# Reading a nanobody interface on a HicB-family protein

The binder covers a surface where a helix, with polar and oily side chains, lies beside strands and a loop bearing acidic and aromatic groups. The target is a predicted nuclease of the RNase H fold, HicB family, from Planctomicrobium piriforme, possibly a single domain of it.

Target sequence: MKIGETCRGGFSNTDSDRQKRYGIMARKKHTFQVLVEQDEEGWYVAECPALKGCYTQGKTYEEVMDNIRDVIELCLEELRASGQSVPTQPEIISVRRVEVVI

Starting nanobody: QVQLVESGGGLVQAGDSLRLSCAASGLTSSYYILGWFRQAPGREREFVASIRPSGSPTYGTDSVKGRFAISRDNAKNTMYLQMNSLKPEDTAVYYCAADNLTAYRPGYDYWGQGTQVTVSS

Backbone model:
């Protein structure tokens, strides 16, 4: 029941660095759906809808994915510290564009 | 209010070591990347190293990576930069900075006042 790429102003991190930081222990992998958008200024915006307040931004796709991974891990740590369980996530069936005229 | 205070700078000789500390206060969460930057006279500020909340480090150049080591103690809200095999070109004011991952437009918005490191030959 537990807790991993990009840096700011430098080089990328790897998943192996995360494992070294936490050491070897029995861990359950959690997978979260992340929505990534690019806004009109070119910034990438990521959120994890399953977790309250779990969002971040980055200048590149790689950066925002590293950032959201960090934020997800911190959100889960806060849930654990407060005795709350990891939320269940609904299954996404499709994402579609719908055109309307107004 | 967030405050960052550097310490550990000084005058040393080439080949010596120094350990810089950055004490952070006013941080309400651990959603920060912490970083070290430096600025020598007449030069632009340059990135030295950063460390993510996970403890994953990033270094600005291979020269720094082989000689400097960044670490953080989240319980104390303190970041460290161990600088080994110092060279005269490492002479600069060293700044710690914090980047809030959940801010609108994350970036290093909080800065310390800096600590002087002088390496004589």

Structures and outcomes here are computed, not measured, with each effect drawn from comparing predicted interfaces. Each step alters the incumbent, the best design so far, and is carried forward only if it ranks higher. Swapped positions belong to the binder, and the residues they touch to the target. Numbering is sequential along each chain, without an antibody scheme.

## CDR3 and its neighbours

Q: Step 1 swaps D to N at position 99, Y to I at 104 and R to Y at 105, all in CDR3. D99 forms a salt bridge with R8, and Y104 grazes E41 and Q57. R105 pairs with D39 and E41, rests on W43 and hydrogen-bonds to Q57. Is this neutral for predicted binding?

A: No, it is very detrimental, and no reliable pose emerges. Removing charges that complement the target is a plausible cause, though no swap is isolated.

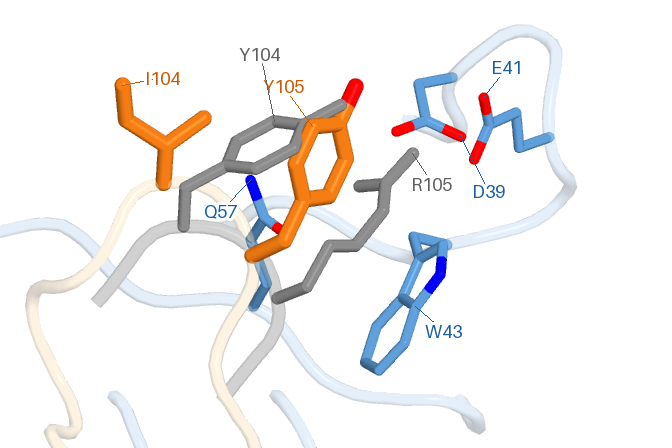
R to Y at 105 and Y to I at 104 near target D39, E41, W43 and Q57, with old side chains gray, new ones orange and the target blue. Here and below, any dashes link polar atoms that lie close in one sampled model; the text counts only contacts that most of the models share.

Q: Step 2 swaps T to Q at position 58 in CDR2, D to Q at 99 and L to V at 101 in CDR3. T58 hydrogen-bonds to F11's backbone, and D99 pairs with R8. L101 lies against N67, D70 and V71, its backbone bonded to T56. Can you say whether predicted binding rises?

A: It doesn't; it falls. Neither glutamine holds a steady contact, and the shorter V101 keeps only the backbone bond. In the shifted pose, binder Y104 gains Q57 while Y31 loses several helix contacts. The combined losses probably outweigh that gain.

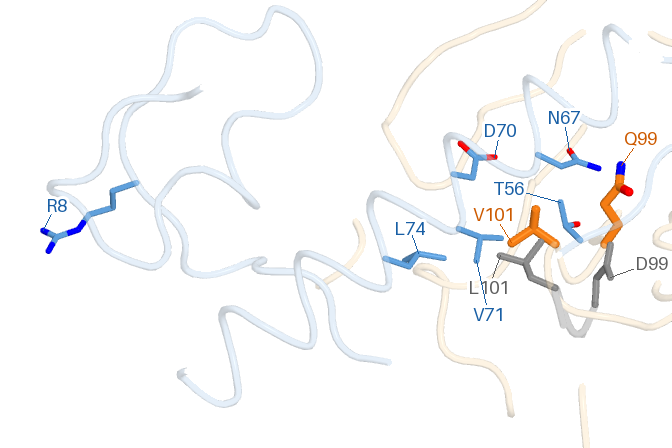
L to V at 101 and D to Q at 99, with target R8, T56, N67, D70 and V71.

Q: Step 3 swaps Y to P at position 104, where the tyrosine only brushes E41 and Q57. Is the binder likely to be stickier in the model?

A: No, likely far less sticky, with no dependable pose. So little contact is at stake that loop shape is the likelier explanation: proline restricts the backbone right beside binder R105.

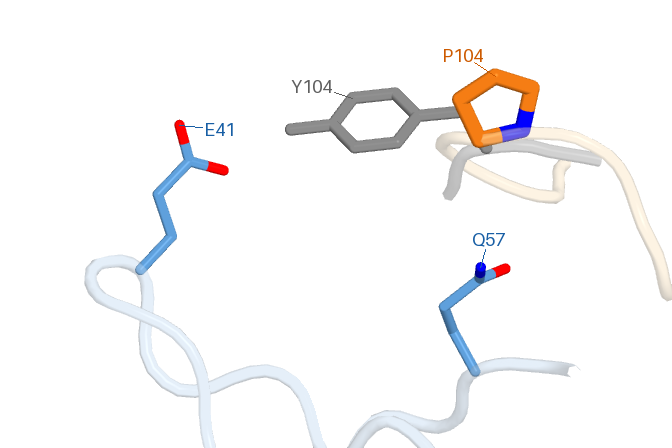
Y to P at 104, with target E41 and Q57.

## CDR1, CDR2 and the target's helix

Q: Step 4 swaps Y to P at position 31 in CDR1. The tyrosine lies along V71, L74, C75 and E78, hydrogen-bonding to E78. Is this neutral as far as predicted binding goes?

A: No, it is beneficial, and this design becomes the incumbent. P31 retains only V71 and L74. The pose shifts, with binder P53 leaving L74 and S54 no longer resting on R21. These losses don't explain the gain; perhaps a compact, rigid ring seats better on the oily patch.

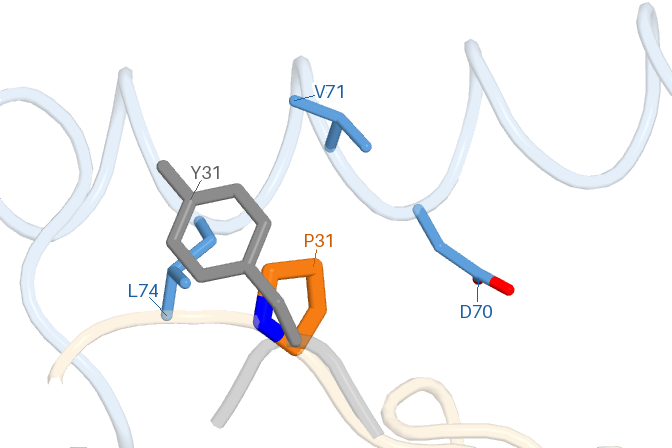
Y to P at 31 near target D70, V71 and L74, with the old binder laid onto the new pose.

Q: Step 5 swaps P to L at position 53 in CDR2, D to R at 99 and P to S at 106 in CDR3. P53 now rests on D70, D99 has no steady partner, and P106 sits against Q57. Does predicted binding rise?

A: It doesn't; it drops sharply, and the pose is uncertain. Losing two prolines may loosen the loops, or the charge reversal may be responsible.

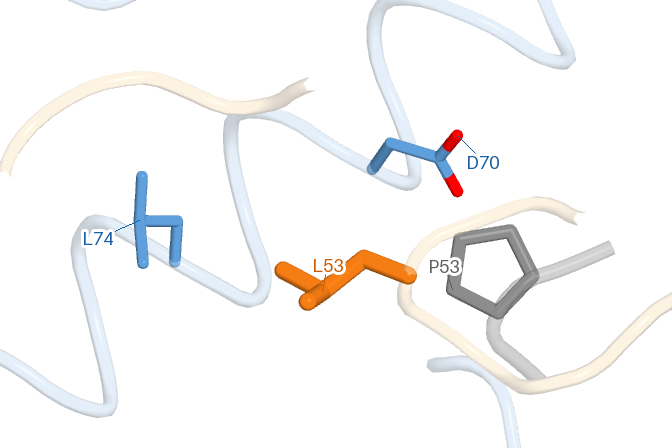
P to L at 53, with target D70 and L74.

Q: Step 6 swaps S to A at position 30, L to V at 101 and R to N at 105. S30, in CDR1, grazes R8, G9 and L74. L101 meets T56, N67 and D70, while R105 engages D39, E41, W43 and Q57. Should we expect a stickier binder?

A: No, a much less sticky one that the model cannot place reliably. Shortening two well-connected CDR3 side chains probably costs more than changing the serine.

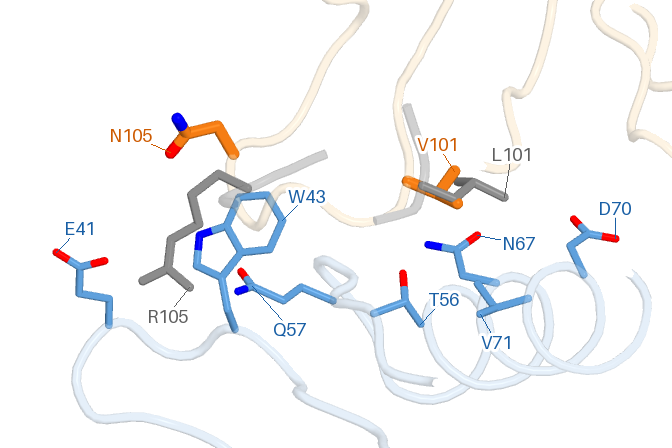
L to V at 101 and R to N at 105, laid onto the earlier pose near target E41, W43, Q57, N67 and D70.

Q: Step 7 swaps P to S at position 53, which leans on D70. Is the computed effect on binding neutral?

A: Yes, roughly neutral, so the incumbent stays. S53 only skims D70, but the pose shifts and binder P31 picks up that contact, which may compensate.

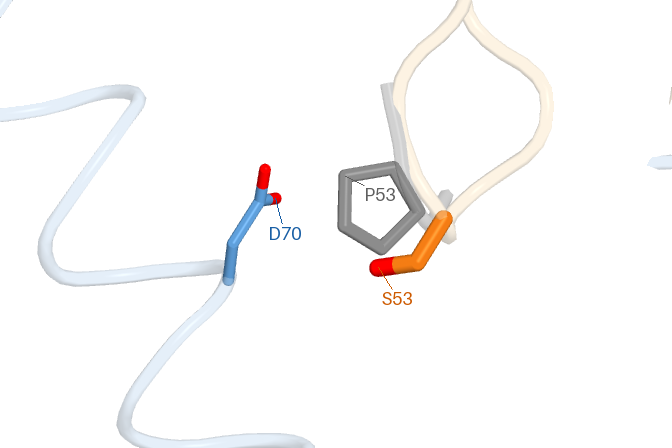
P to S at 53 beside target D70, with the old binder laid onto the new pose.

Q: Step 8 swaps S to G at position 30, P to Y at 31 and P to T at 57 in CDR2. S30 brushes R8, G9 and L74, P31 covers V71 and L74, and P57 has no lasting contact. Can you say whether modelled binding rises?

A: It doesn't; it falls steeply. G30 skims L74, T57 finds no partner, and Y31 touches L74 and hydrogen-bonds to E78 but misses V71. In the shifted pose, binder P53 gains L74 and S54 bonds to D70. Added hydrogen bonds evidently guarantee little. Undoing step 4 may contribute, but that is not isolated.

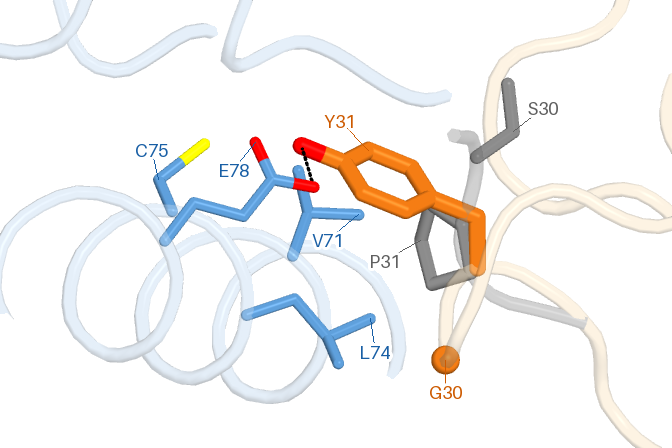
P to Y at 31 and S to G at 30 near target V71, L74, C75 and E78, with the old binder laid onto the new pose.

## Where helix and strands meet

Q: Step 9 swaps S to W at position 29 in CDR1, R to Q at 52 in CDR2 and L to Y at 101. S29 makes backbone bonds with R8 and G9. R52 rests on D66, hydrogen-bonds to N67 and pairs with D70. L101 meets T56, N67 and D70. Is the binder predicted to be stickier?

A: No, far less sticky, with no convincing pose. Glutamine cannot form the salt bridge, and either new aromatic ring could crowd the interface.

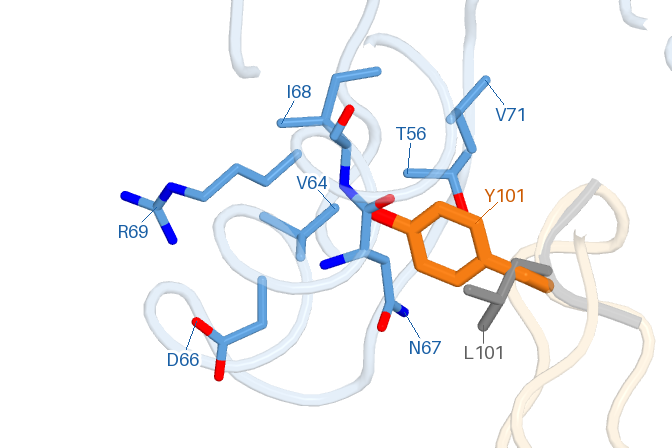
L to Y at 101, laid onto the earlier pose near target T56, D66, N67 and V71.

Q: Step 10 swaps only R to N at position 105, where arginine pairs with D39 and E41, lies on W43 and bonds to Q57. Is this neutral for predicted binding?

A: No, it is severely detrimental, leaving no trustworthy pose. This swap alone could account for step 6. The patch seems to need arginine's reach and positive charge, which suit both carboxylates and an aromatic ring.

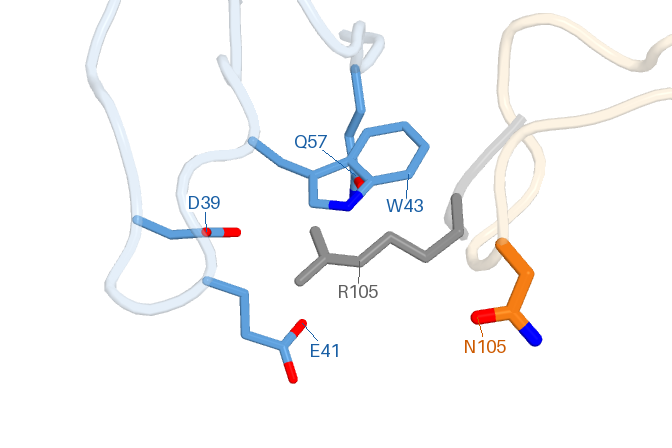
R to N at 105, laid onto the earlier pose near target D39, E41, W43 and Q57.

Q: Step 11 swaps S to N at position 30, I to V at 33 in CDR1 and L to P at 101. S30 grazes R8, G9 and L74, and I33 grazes N67. L101 rests on N67 and D70, its backbone bonded to T56. Does predicted binding go up?

A: It doesn't; it plunges, and the placement is unreliable. Proline lacks a backbone NH and might disrupt the T56 bond, though the other swaps may contribute.

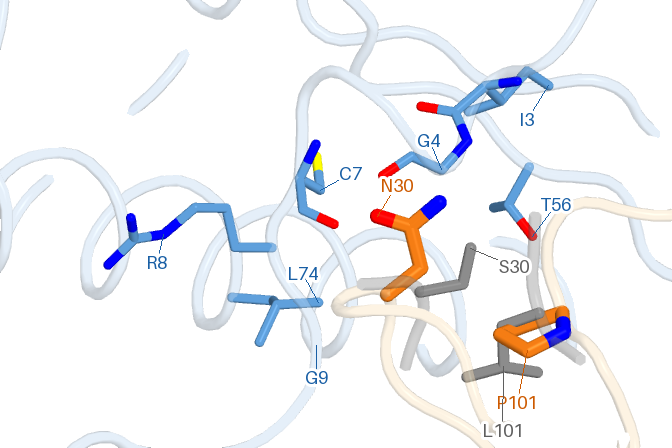
L to P at 101 and S to N at 30, laid onto the earlier pose near target R8, G9, T56 and L74.

Q: Step 12 swaps S to D at position 30, S to P at 54 in CDR2 and R to Y at 105. S30 skims R8, G9 and L74, S54 skims D70 and E73, and R105 engages D39, E41, W43 and Q57. Is a stickier binder expected?

A: No, a far less sticky one, without a credible pose. Tyrosine has length but no positive charge for the acids, so step 10 makes it the leading suspect.

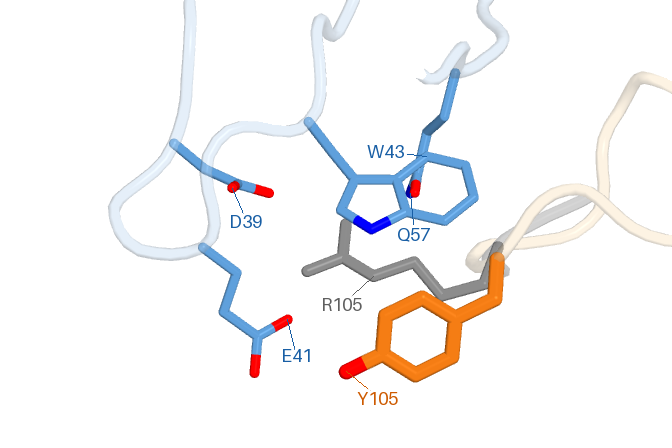
R to Y at 105, laid onto the earlier pose near target D39, E41, W43 and Q57.

Q: Step 13 swaps L to M at position 101, which lies against N67 and D70 and bonds through its backbone to T56. Is the modelled effect neutral?

A: No, it is strongly detrimental. The pose shifts, yet M101 keeps the same contacts, so they don't explain the drop. Leucine's particular branched shape may fit better than a flexible chain.

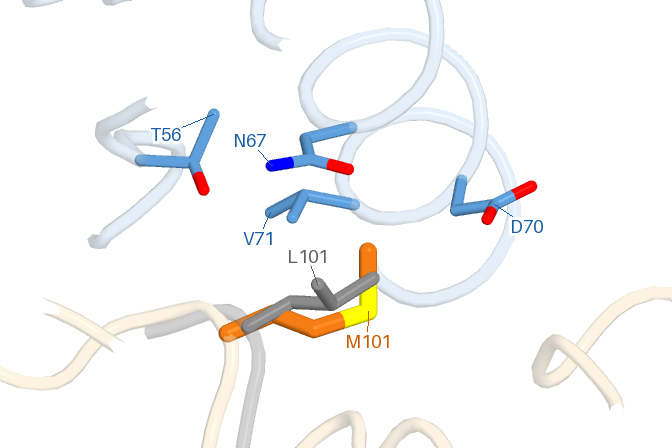
L to M at 101, with target T56, N67, D70 and V71.

## Across the three loops

Q: Step 14 swaps S to M at position 30, Y to P at 104 and P to S at 106. S30 brushes R8, G9 and L74, Y104 brushes E41 and Q57, and P106 rests on Q57. Can you say whether predicted binding rises?

A: It doesn't; it falls heavily, with no reliable pose. Proline at 104 did as much alone in step 3, so little is learned about the other swaps.

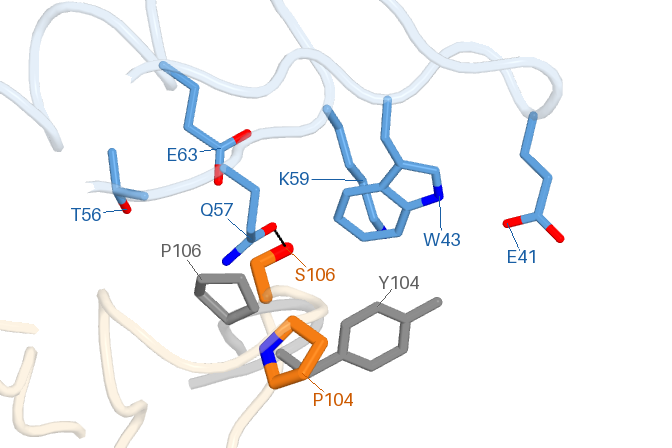
P to S at 106 and Y to P at 104, with target E41, W43, T56 and Q57.

Q: Step 15 swaps P to Y at position 31, P to L at 53 and R to G at 105. P31 covers V71 and L74, P53 meets D70, and R105 engages D39, E41, W43 and Q57. Is the binder likely to be stickier in the model?

A: No, likely much less sticky, and its position is unresolved. Glycine offers the acidic patch no side chain, which probably suffices to explain this.

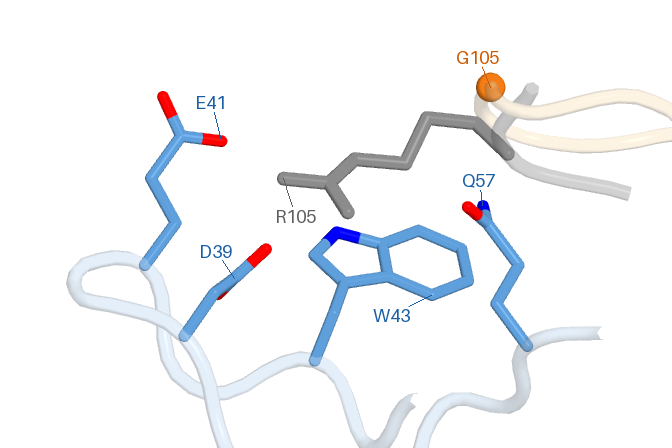
R to G at 105, with target D39, E41, W43 and Q57.

Q: Step 16 swaps S to G at position 30, S to N at 54 and Y to F at 104. All touch lightly: S30 at R8, G9 and L74, S54 at D70 and E73, and Y104 at E41 and Q57. Is this neutral for predicted binding?

A: No, it is beneficial, and all three swaps enter the incumbent. G30 skims L74, N54 still grazes D70 and E73, and F104 settles against Q57. The pose shifts, bringing binder P31 onto D70. Closer packing may explain the gain, but no single swap can be credited.

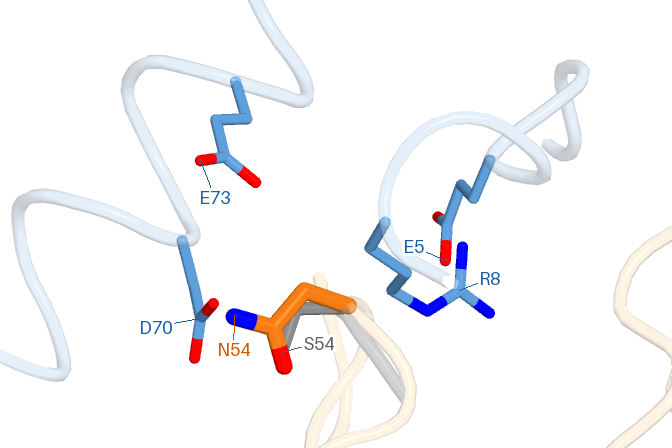
S to N at 54 near target E5, R8, D70 and E73, with the old binder laid onto the new pose.

## The whole interface

The best design combines the swaps of steps 4 and 16. It ranks far above the start and has a confidently predicted interface.

Final nanobody: QVQLVESGGGLVQAGDSLRLSCAASGLTSGPYILGWFRQAPGREREFVASIRPNGSPTYGTDSVKGRFAISRDNAKNTMYLQMNSLKPEDTAVYYCAADNLTAFRPGYDYWGQGTQVTVSS

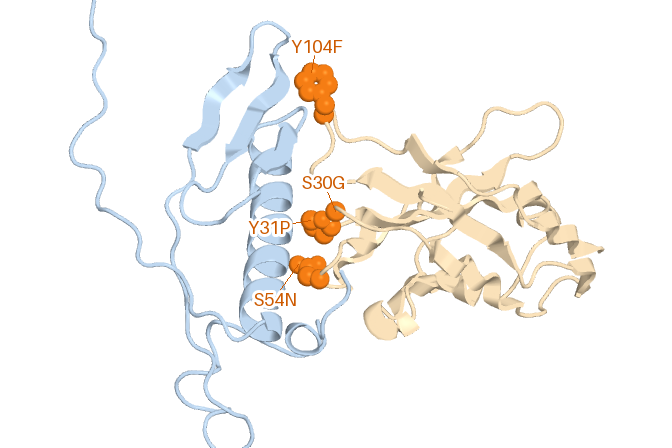
The final complex, target pale blue and binder pale orange, with side chains that differ from the start as orange spheres.

The predictions favor arginine at binder position 105, reaching target D39, E41, W43 and Q57, and leucine at 101, lying against N67 and D70 with its backbone bonded to T56. Binder R52 supplies another positive charge at target D66, N67 and D70, although it is never changed alone.

Against the target's helix, the predictions favor compact proline over tyrosine at binder position 31, covering D70, V71 and L74, while binder T102 also meets V71. Position 53 accepts proline or serine. Target Q57 is flanked by binder P106 and an aromatic ring at 104, with phenylalanine favored as part of a set with G30 and N54.

The changes to avoid, by these predictions, are removing the arginine at 105, putting proline at 104 and replacing the leucine at 101, even with something as similar as methionine.